Engineer: The target is a DUF4258 domain-containing protein from Micrococcales.

Target sequence: MPIEWTTSAGKHKVPREDVLYAIANATGSEELQGHPGETTTVYVGHPHGQTDRYIEVIVAVRPPATLTIFHAMPLTDLYRHLI

Starting minibinder: DAAFFLSDDALELLILLMNRYEEARRARRGRRGGRRRHRVSLRNARRLMRQFGPLFLNALRAQLREGRDSPEERRFLRRLLREFERLYEEAMRA

Predicted complex (target, then binder):
Amino acid sequence: MPIEWTTSAGKHKVPREDVLYAIANATGSEELQGHPGETTTVYVGHPHGQTDRYIEVIVAVRPPATLTIFHAMPLTDLYRHLI
Amino acid sequence: DAAFFLSDDALELLILLMNRYEEARRARRGRRGGRRRHRVSLRNARRLMRQFGPLFLNALRAQLREGRDSPEERRFLRRLLREFERLYEEAMRA
């Protein structure tokens, strides 16, 4: 299973390892409106264990085997409530 | 349809999820961890296991069925699958 990274996921130059860490260690998450047949979720978390900074990451999961990351950037006010 | 082979990124995410769940379990039981940075609640760790568990279980099982890995790689993947199945089943019991 590859993780798919869209061009937009790289726009803000968040390292991929930081993105994965933030998903796995998320402090909050929220399901977003998305396409039928997939679940789209925003995760908020720290990009690593040595910082107080947060990032926001949007992930789409489509069973049985598709995981796409299409948004990753420093936390914005839109998702600050997920801290 | 598509073959599900764990990429390096997917394997990294899987291991991070397992480690976080284990850490959350230890913290809930009052055990002192060696690292006290950004703790995730057991509830959040269970949620993440529920969200990603079926995806990774399907991928590990599919990869083992394909038989394209070396004997050493297959042994590692079987161990990983057993460990992840155990954690996933525990997380789902709540």

Analyst: All structures and binding effects here are model predictions, not experimental findings.

Engineer: With the starting binder as the template, is D9E expected to enhance or reduce affinity?

Analyst: It is expected to do neither. Asp9, in the binder's first helix, forms a salt bridge with the target's Arg16 and a hydrogen bond with Trp5. The longer glutamate keeps both, while trading packing on the target's Ile3 and Leu20 for packing on Trp5. Either acid seems to serve, and the template keeps Asp9.

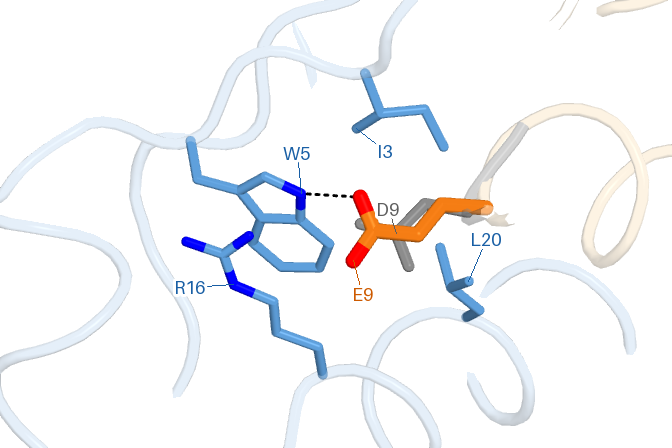
D9E near the target's Ile3, Trp5, Arg16 and Leu20, with the old side chain gray, the new one orange and target residues blue. These views use one predicted model apiece and draw its polar contacts as dashes; the discussion ignores those that don't recur across predictions.

Engineer: Classify the combined effect of L6E, V40A and Q51K on affinity: enhancing, neutral or detrimental?

Analyst: Detrimental, by prediction. Leu6, in the binder's opening loop, lies against the target's Met1, and Val40, in the second helix, against its Asn25. Neither replacement holds a steady contact. Lys51 exchanges a hydrogen bond to the target's Tyr43 for a salt bridge with Glu31, and the binder's Ser7 loses its backbone pairing with Met1. Lost packing may outweigh the new charge pair, but no single mutation can be blamed. None is kept.

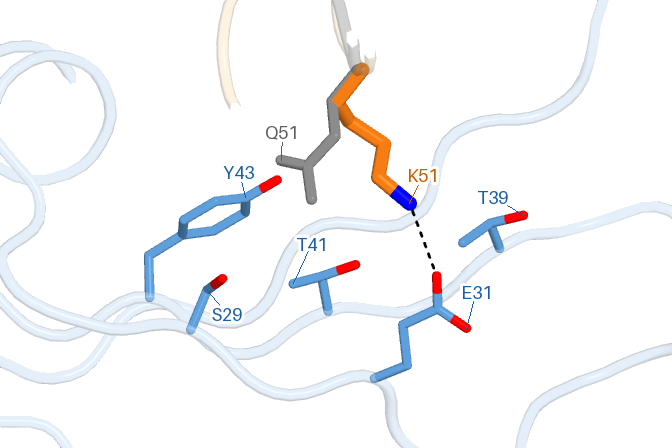
Q51K with the target's Ser29, Glu31, Thr39, Thr41 and Tyr43.

Engineer: Tell me what Q51T alone does to affinity.

Analyst: It raises predicted affinity. The binder gives up Gln51's hydrogen bond to the target's Tyr43, and threonine only grazes Tyr43 and Val61. However, its neighbors in the second helix gain contacts, Leu48 with the target's Ile23 and Phe52 with Val59. The shorter side chain may let the helix settle against this hydrophobic surface. Q51T enters the template.

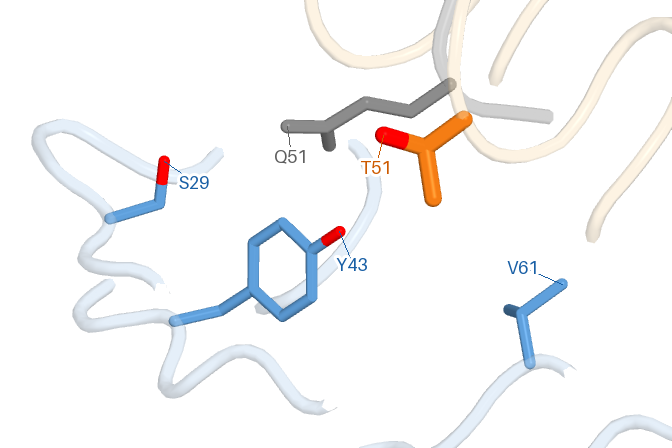
Q51T with the target's Ser29, Tyr43 and Val61.

Engineer: Is V40R an improvement over the template?

Analyst: Yes, a predicted improvement. Where the binder's Val40 packs against the target's Asn25, arginine reaches out to hydrogen-bond with the backbone of Thr27, Leu82 and Ile83. Its long side chain ends in several hydrogen-bond donors, which suit exposed carbonyl oxygens. That probably outweighs losses elsewhere, including a salt bridge from the binder's Arg37 to the target's Asp52. V40R is carried forward.

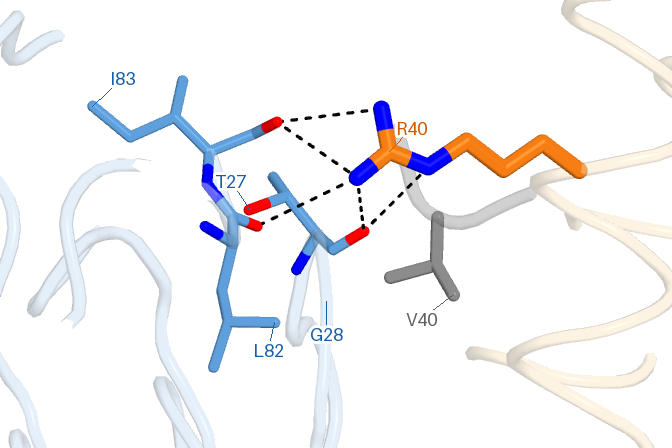
V40R with the target's Thr27, Gly28, Leu82 and Ile83, the old binder overlaid on the new pose.

Engineer: How does the L48F variant compare with the template in affinity?

Analyst: It falls far short in the predictions. The binder's Leu48 nestles against the target's Ile23, Ala24 and Tyr43. Phenylalanine keeps the last two but touches Ala26 instead of Ile23, and the binder's Phe4 loses a backbone hydrogen bond to the target's Met1. A rigid ring may be too bulky for this spot, disturbing the fit further away. Leu48 stays.

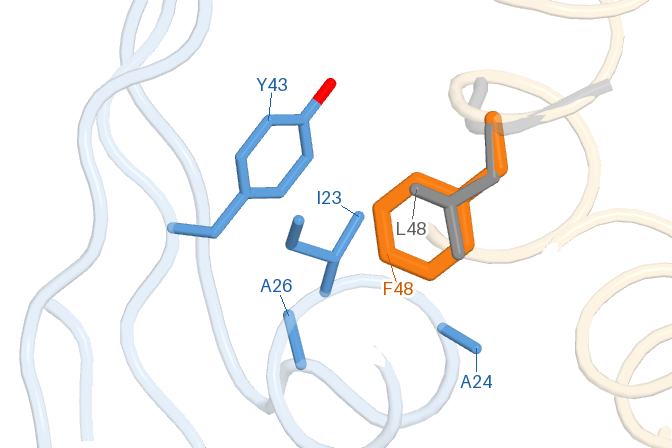
L48F with the target's Ile23, Ala24, Ala26 and Tyr43.

Engineer: Is R32G harmful or helpful?

Analyst: Neither, the model suggests. Position 32 lies in a binder loop, where neither arginine nor glycine makes lasting contact with the target, so removing the charge appears to cost nothing. The template is unchanged.

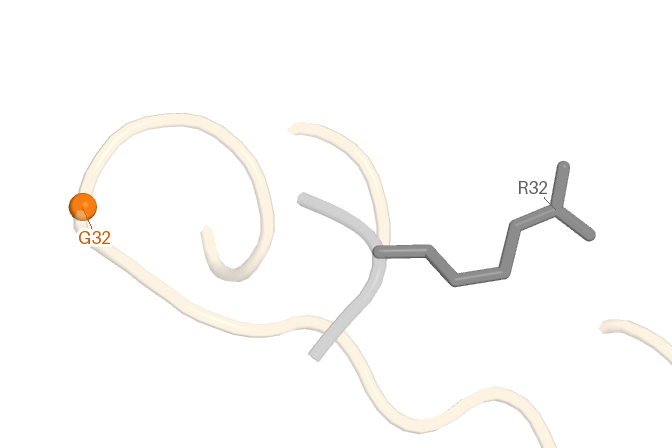
R32G, the old binder overlaid on the new pose, with no target residue close enough to draw.

Engineer: Should E12R be affinity-enhancing or affinity-reducing?

Analyst: Neither is expected. Glu12, in the binder's first helix, rests on the target's Leu20. Arginine keeps that contact and adds packing and a salt bridge with the target's Glu17. Exposed salt bridges often gain little because water competes for both charges, which may apply here. Glu12 stays.

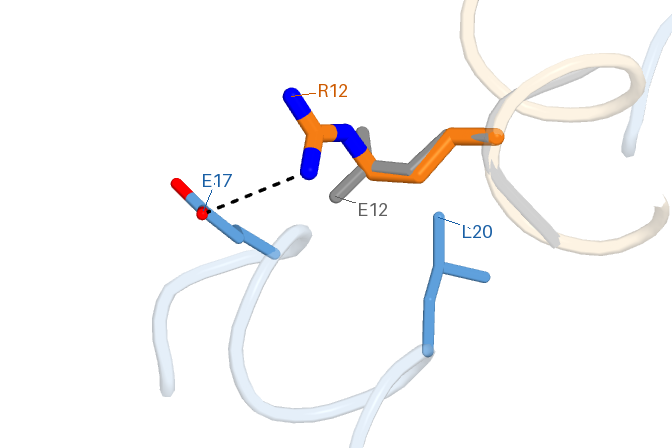
E12R with the target's Glu17 and Leu20.

Engineer: How would you classify E12M: enhancing, neutral or detrimental?

Analyst: Neutral, as modelled. Methionine also lies against the target's Leu20 and Glu17, without a salt bridge. Negative, positive and uncharged side chains fare alike, suggesting that their shared contact with Leu20 matters more than charge. The mutation is not adopted.

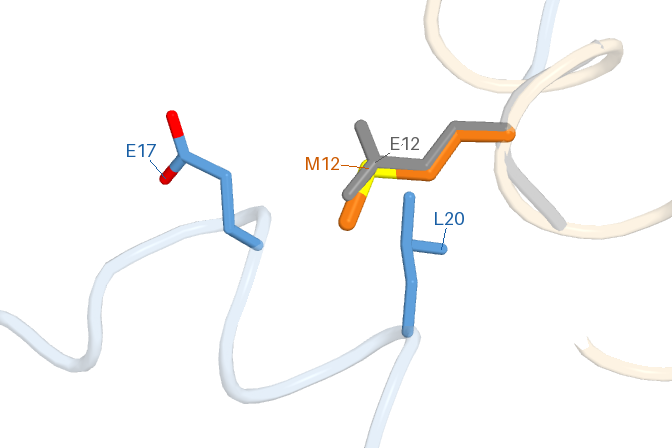
E12M with the target's Glu17 and Leu20.

Engineer: What do F4G, F5A and L55V together do to affinity?

Analyst: They raise it, according to the prediction. The binder's loop residues 4 and 5 hydrogen-bond to the target's Met1 through the backbone, and those bonds survive removal of both rings. In the second helix, Val55 keeps leucine's contacts with the target's Met1, Val61, Pro64 and Ala65 but loses Leu67. The binder's Phe56 now reaches Leu67, and its Asn58 reaches Pro64. Less bulk may allow a closer fit, though the credit cannot be divided among the mutations. All three join the template.

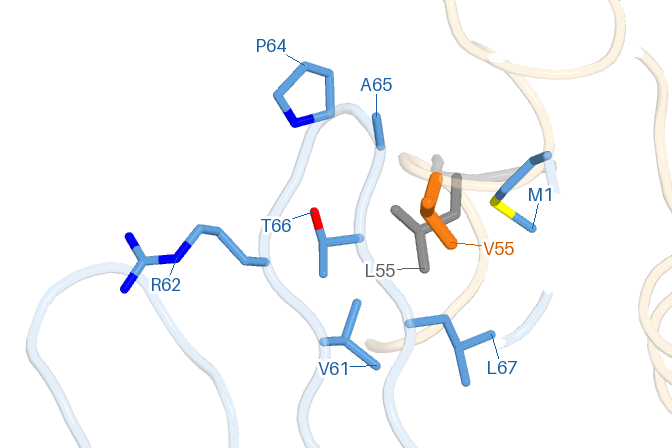
L55V with the target's Met1, Val61, Arg62, Pro64, Ala65, Thr66 and Leu67.

Engineer: Does A3P improve on the template?

Analyst: No, it is predicted to be on par. Proline restricts the backbone of the binder's opening loop but, like alanine, has no steady hold on the target. The binder's Ala10 regains contact with the target's Met1, to no evident benefit. Ala3 stays.

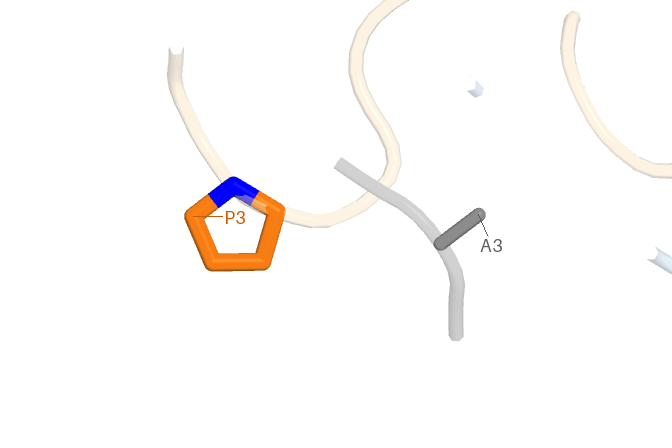
A3P, the old binder overlaid on the new pose, with no target residue near enough to show.

Engineer: How does S7D compare with the template?

Analyst: Its computed affinity matches closely. Ser7, just before the binder's first helix, pairs with the backbone of the target's Met1 and packs on Pro2. Aspartate does both and adds a hydrogen bond to the backbone of the target's Ile3, but the binder's Leu6 slips off Met1. Gains and losses may cancel, and Ser7 stays.

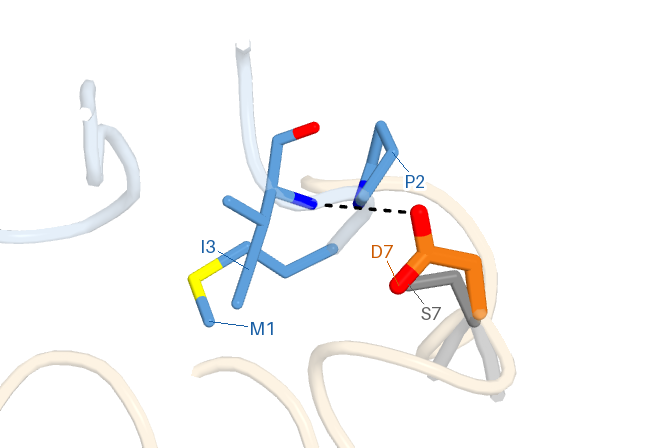
S7D with the target's Met1, Pro2 and Ile3.

Engineer: Is the combination of D9E, R46Y and R47K harmful or helpful?

Analyst: Apparently neither, going by the predictions. The binder's Glu9 again preserves the bonds to the target's Trp5 and Arg16. In the second helix, Lys47 keeps arginine's hydrogen bond to the target's Ser29 and adds one to its backbone, while position 46 has no steady contact before or after. The polar links persist, which may explain the tie. None is carried forward.

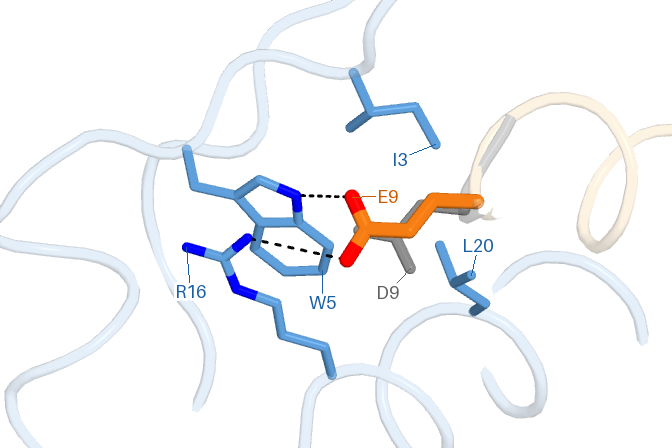
D9E with the target's Ile3, Trp5, Arg16 and Leu20.

Engineer: Is R46Y by itself expected to enhance or reduce affinity?

Analyst: Again, neither is expected. Like the arginine it replaces, the binder's Tyr46 finds no regular partner on the target, so its ring seems to have nothing to bury against. The template keeps Arg46.

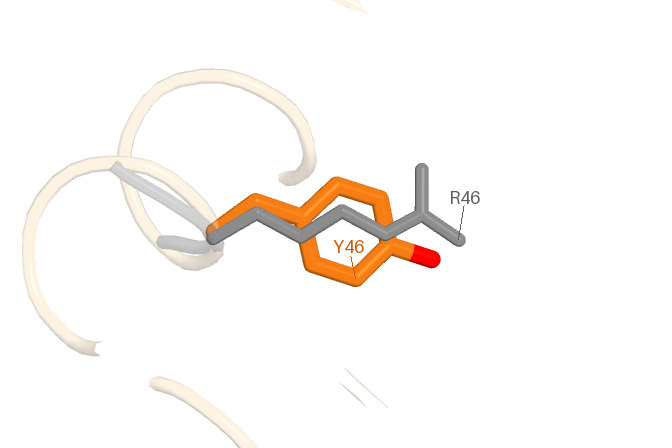
R46Y, with no target residue within drawing distance.

Engineer: Classify E73R: enhancing, neutral or detrimental?

Analyst: Predicted to be neutral. Position 73 is in the binder's third helix, and neither residue engages the target. The charge reversal is probably too remote to matter, and it is not kept.

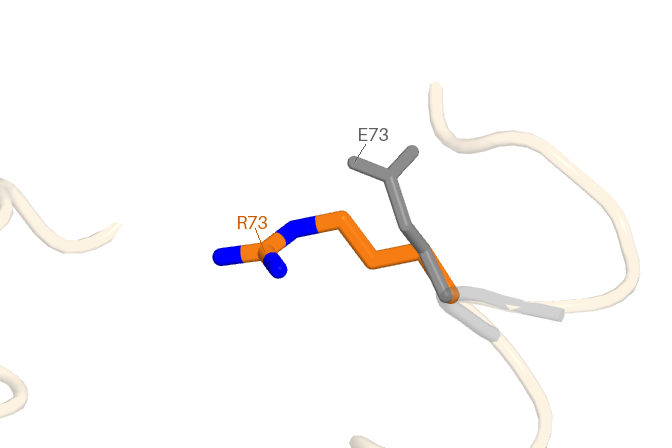
E73R, with no target residue close enough to draw.

Engineer: Tell me what A3Y does to affinity.

Analyst: It leaves modelled affinity essentially unchanged. Even a large aromatic side chain at this binder loop position makes no stable contact with the target. Alanine, proline and tyrosine all seem tolerated, and Ala3 remains.

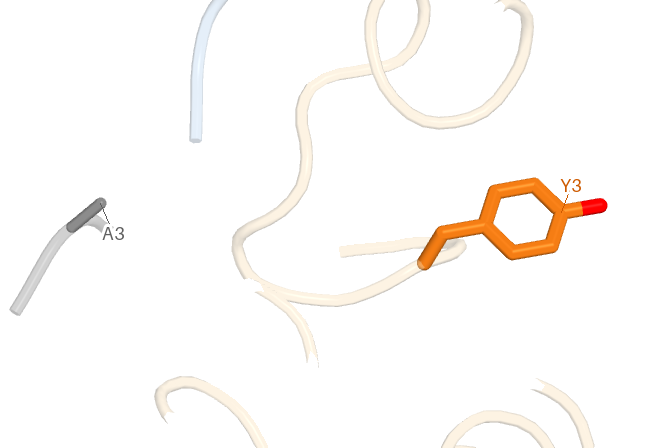
A3Y, the old binder overlaid on the new pose, with no target residue near enough to show.

Engineer: Is L13Y an improvement over the template?

Analyst: No, it is a predicted setback. Leu13, in the binder's first helix, fits against the target's Ile3, Leu20 and Ile23. Tyrosine loses Ile3 and touches Ala24, while the binder's Leu17 loses the target's Ala24 and its Leu48 loses Ile23. The larger, more polar side chain seems to crowd its neighbors off this hydrophobic patch. Leu13 stays.

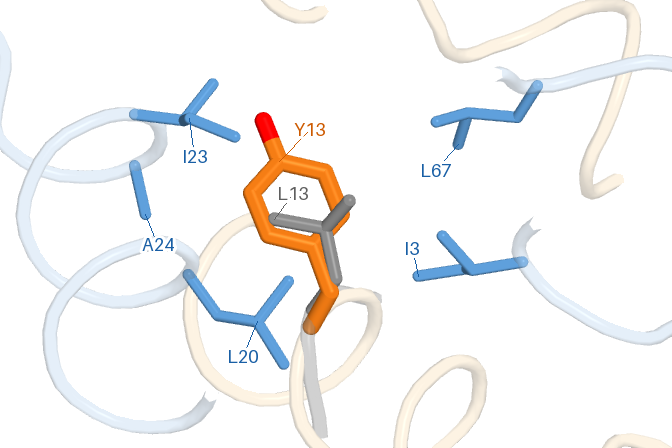
L13Y with the target's Ile3, Leu20, Ile23, Ala24 and Leu67.

Engineer: Which design comes out best overall?

Analyst: The template carrying F4G, F5A, V40R, Q51T and L55V. It is predicted to bind far better than the starting design, and its interface is modelled with confidence.

Final sequence: DAAGALSDDALELLILLMNRYEEARRARRGRRGGRRRHRRSLRNARRLMRTFGPVFLNALRAQLREGRDSPEERRFLRRLLREFERLYEEAMRA

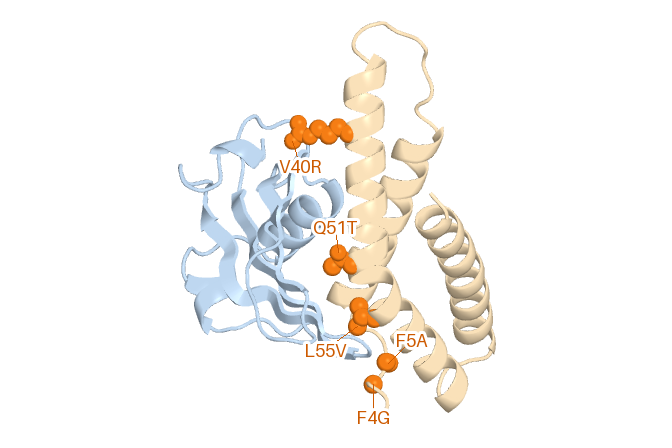
The final complex, with the target pale blue, the binder pale orange and side chains that differ from the start as orange spheres.

Engineer: What does this target want from a binder?

Analyst: The predictions favor well-fitted hydrophobic packing. The binder's Leu13 and Leu48 cover the target's Ile23 and its surroundings, and aromatic replacements do worse at both, especially at 48. The binder's Phe52, Val55 and Phe56 extend that cover across the target's Met1, Tyr43, Val61 and Leu67, with a small threonine preferred to glutamine at binder position 51.

Around this core, they favor arginine at binder position 40 to reach the target's backbone at Thr27, Leu82 and Ile83. The best design also keeps an acid at 9 facing the target's Arg16 and Trp5, and a hydrogen-bond donor at 47 for its Ser29. The opening loop grips the target's Met1 largely through backbone bonds, so small residues suffice at 4 and 5.

Little is predicted to come from changing the charge at binder position 12, or from altering 3, 32, 46 or 73. The main things to avoid are extra bulk in the hydrophobic core and, less certainly, giving up several packing contacts for one salt bridge.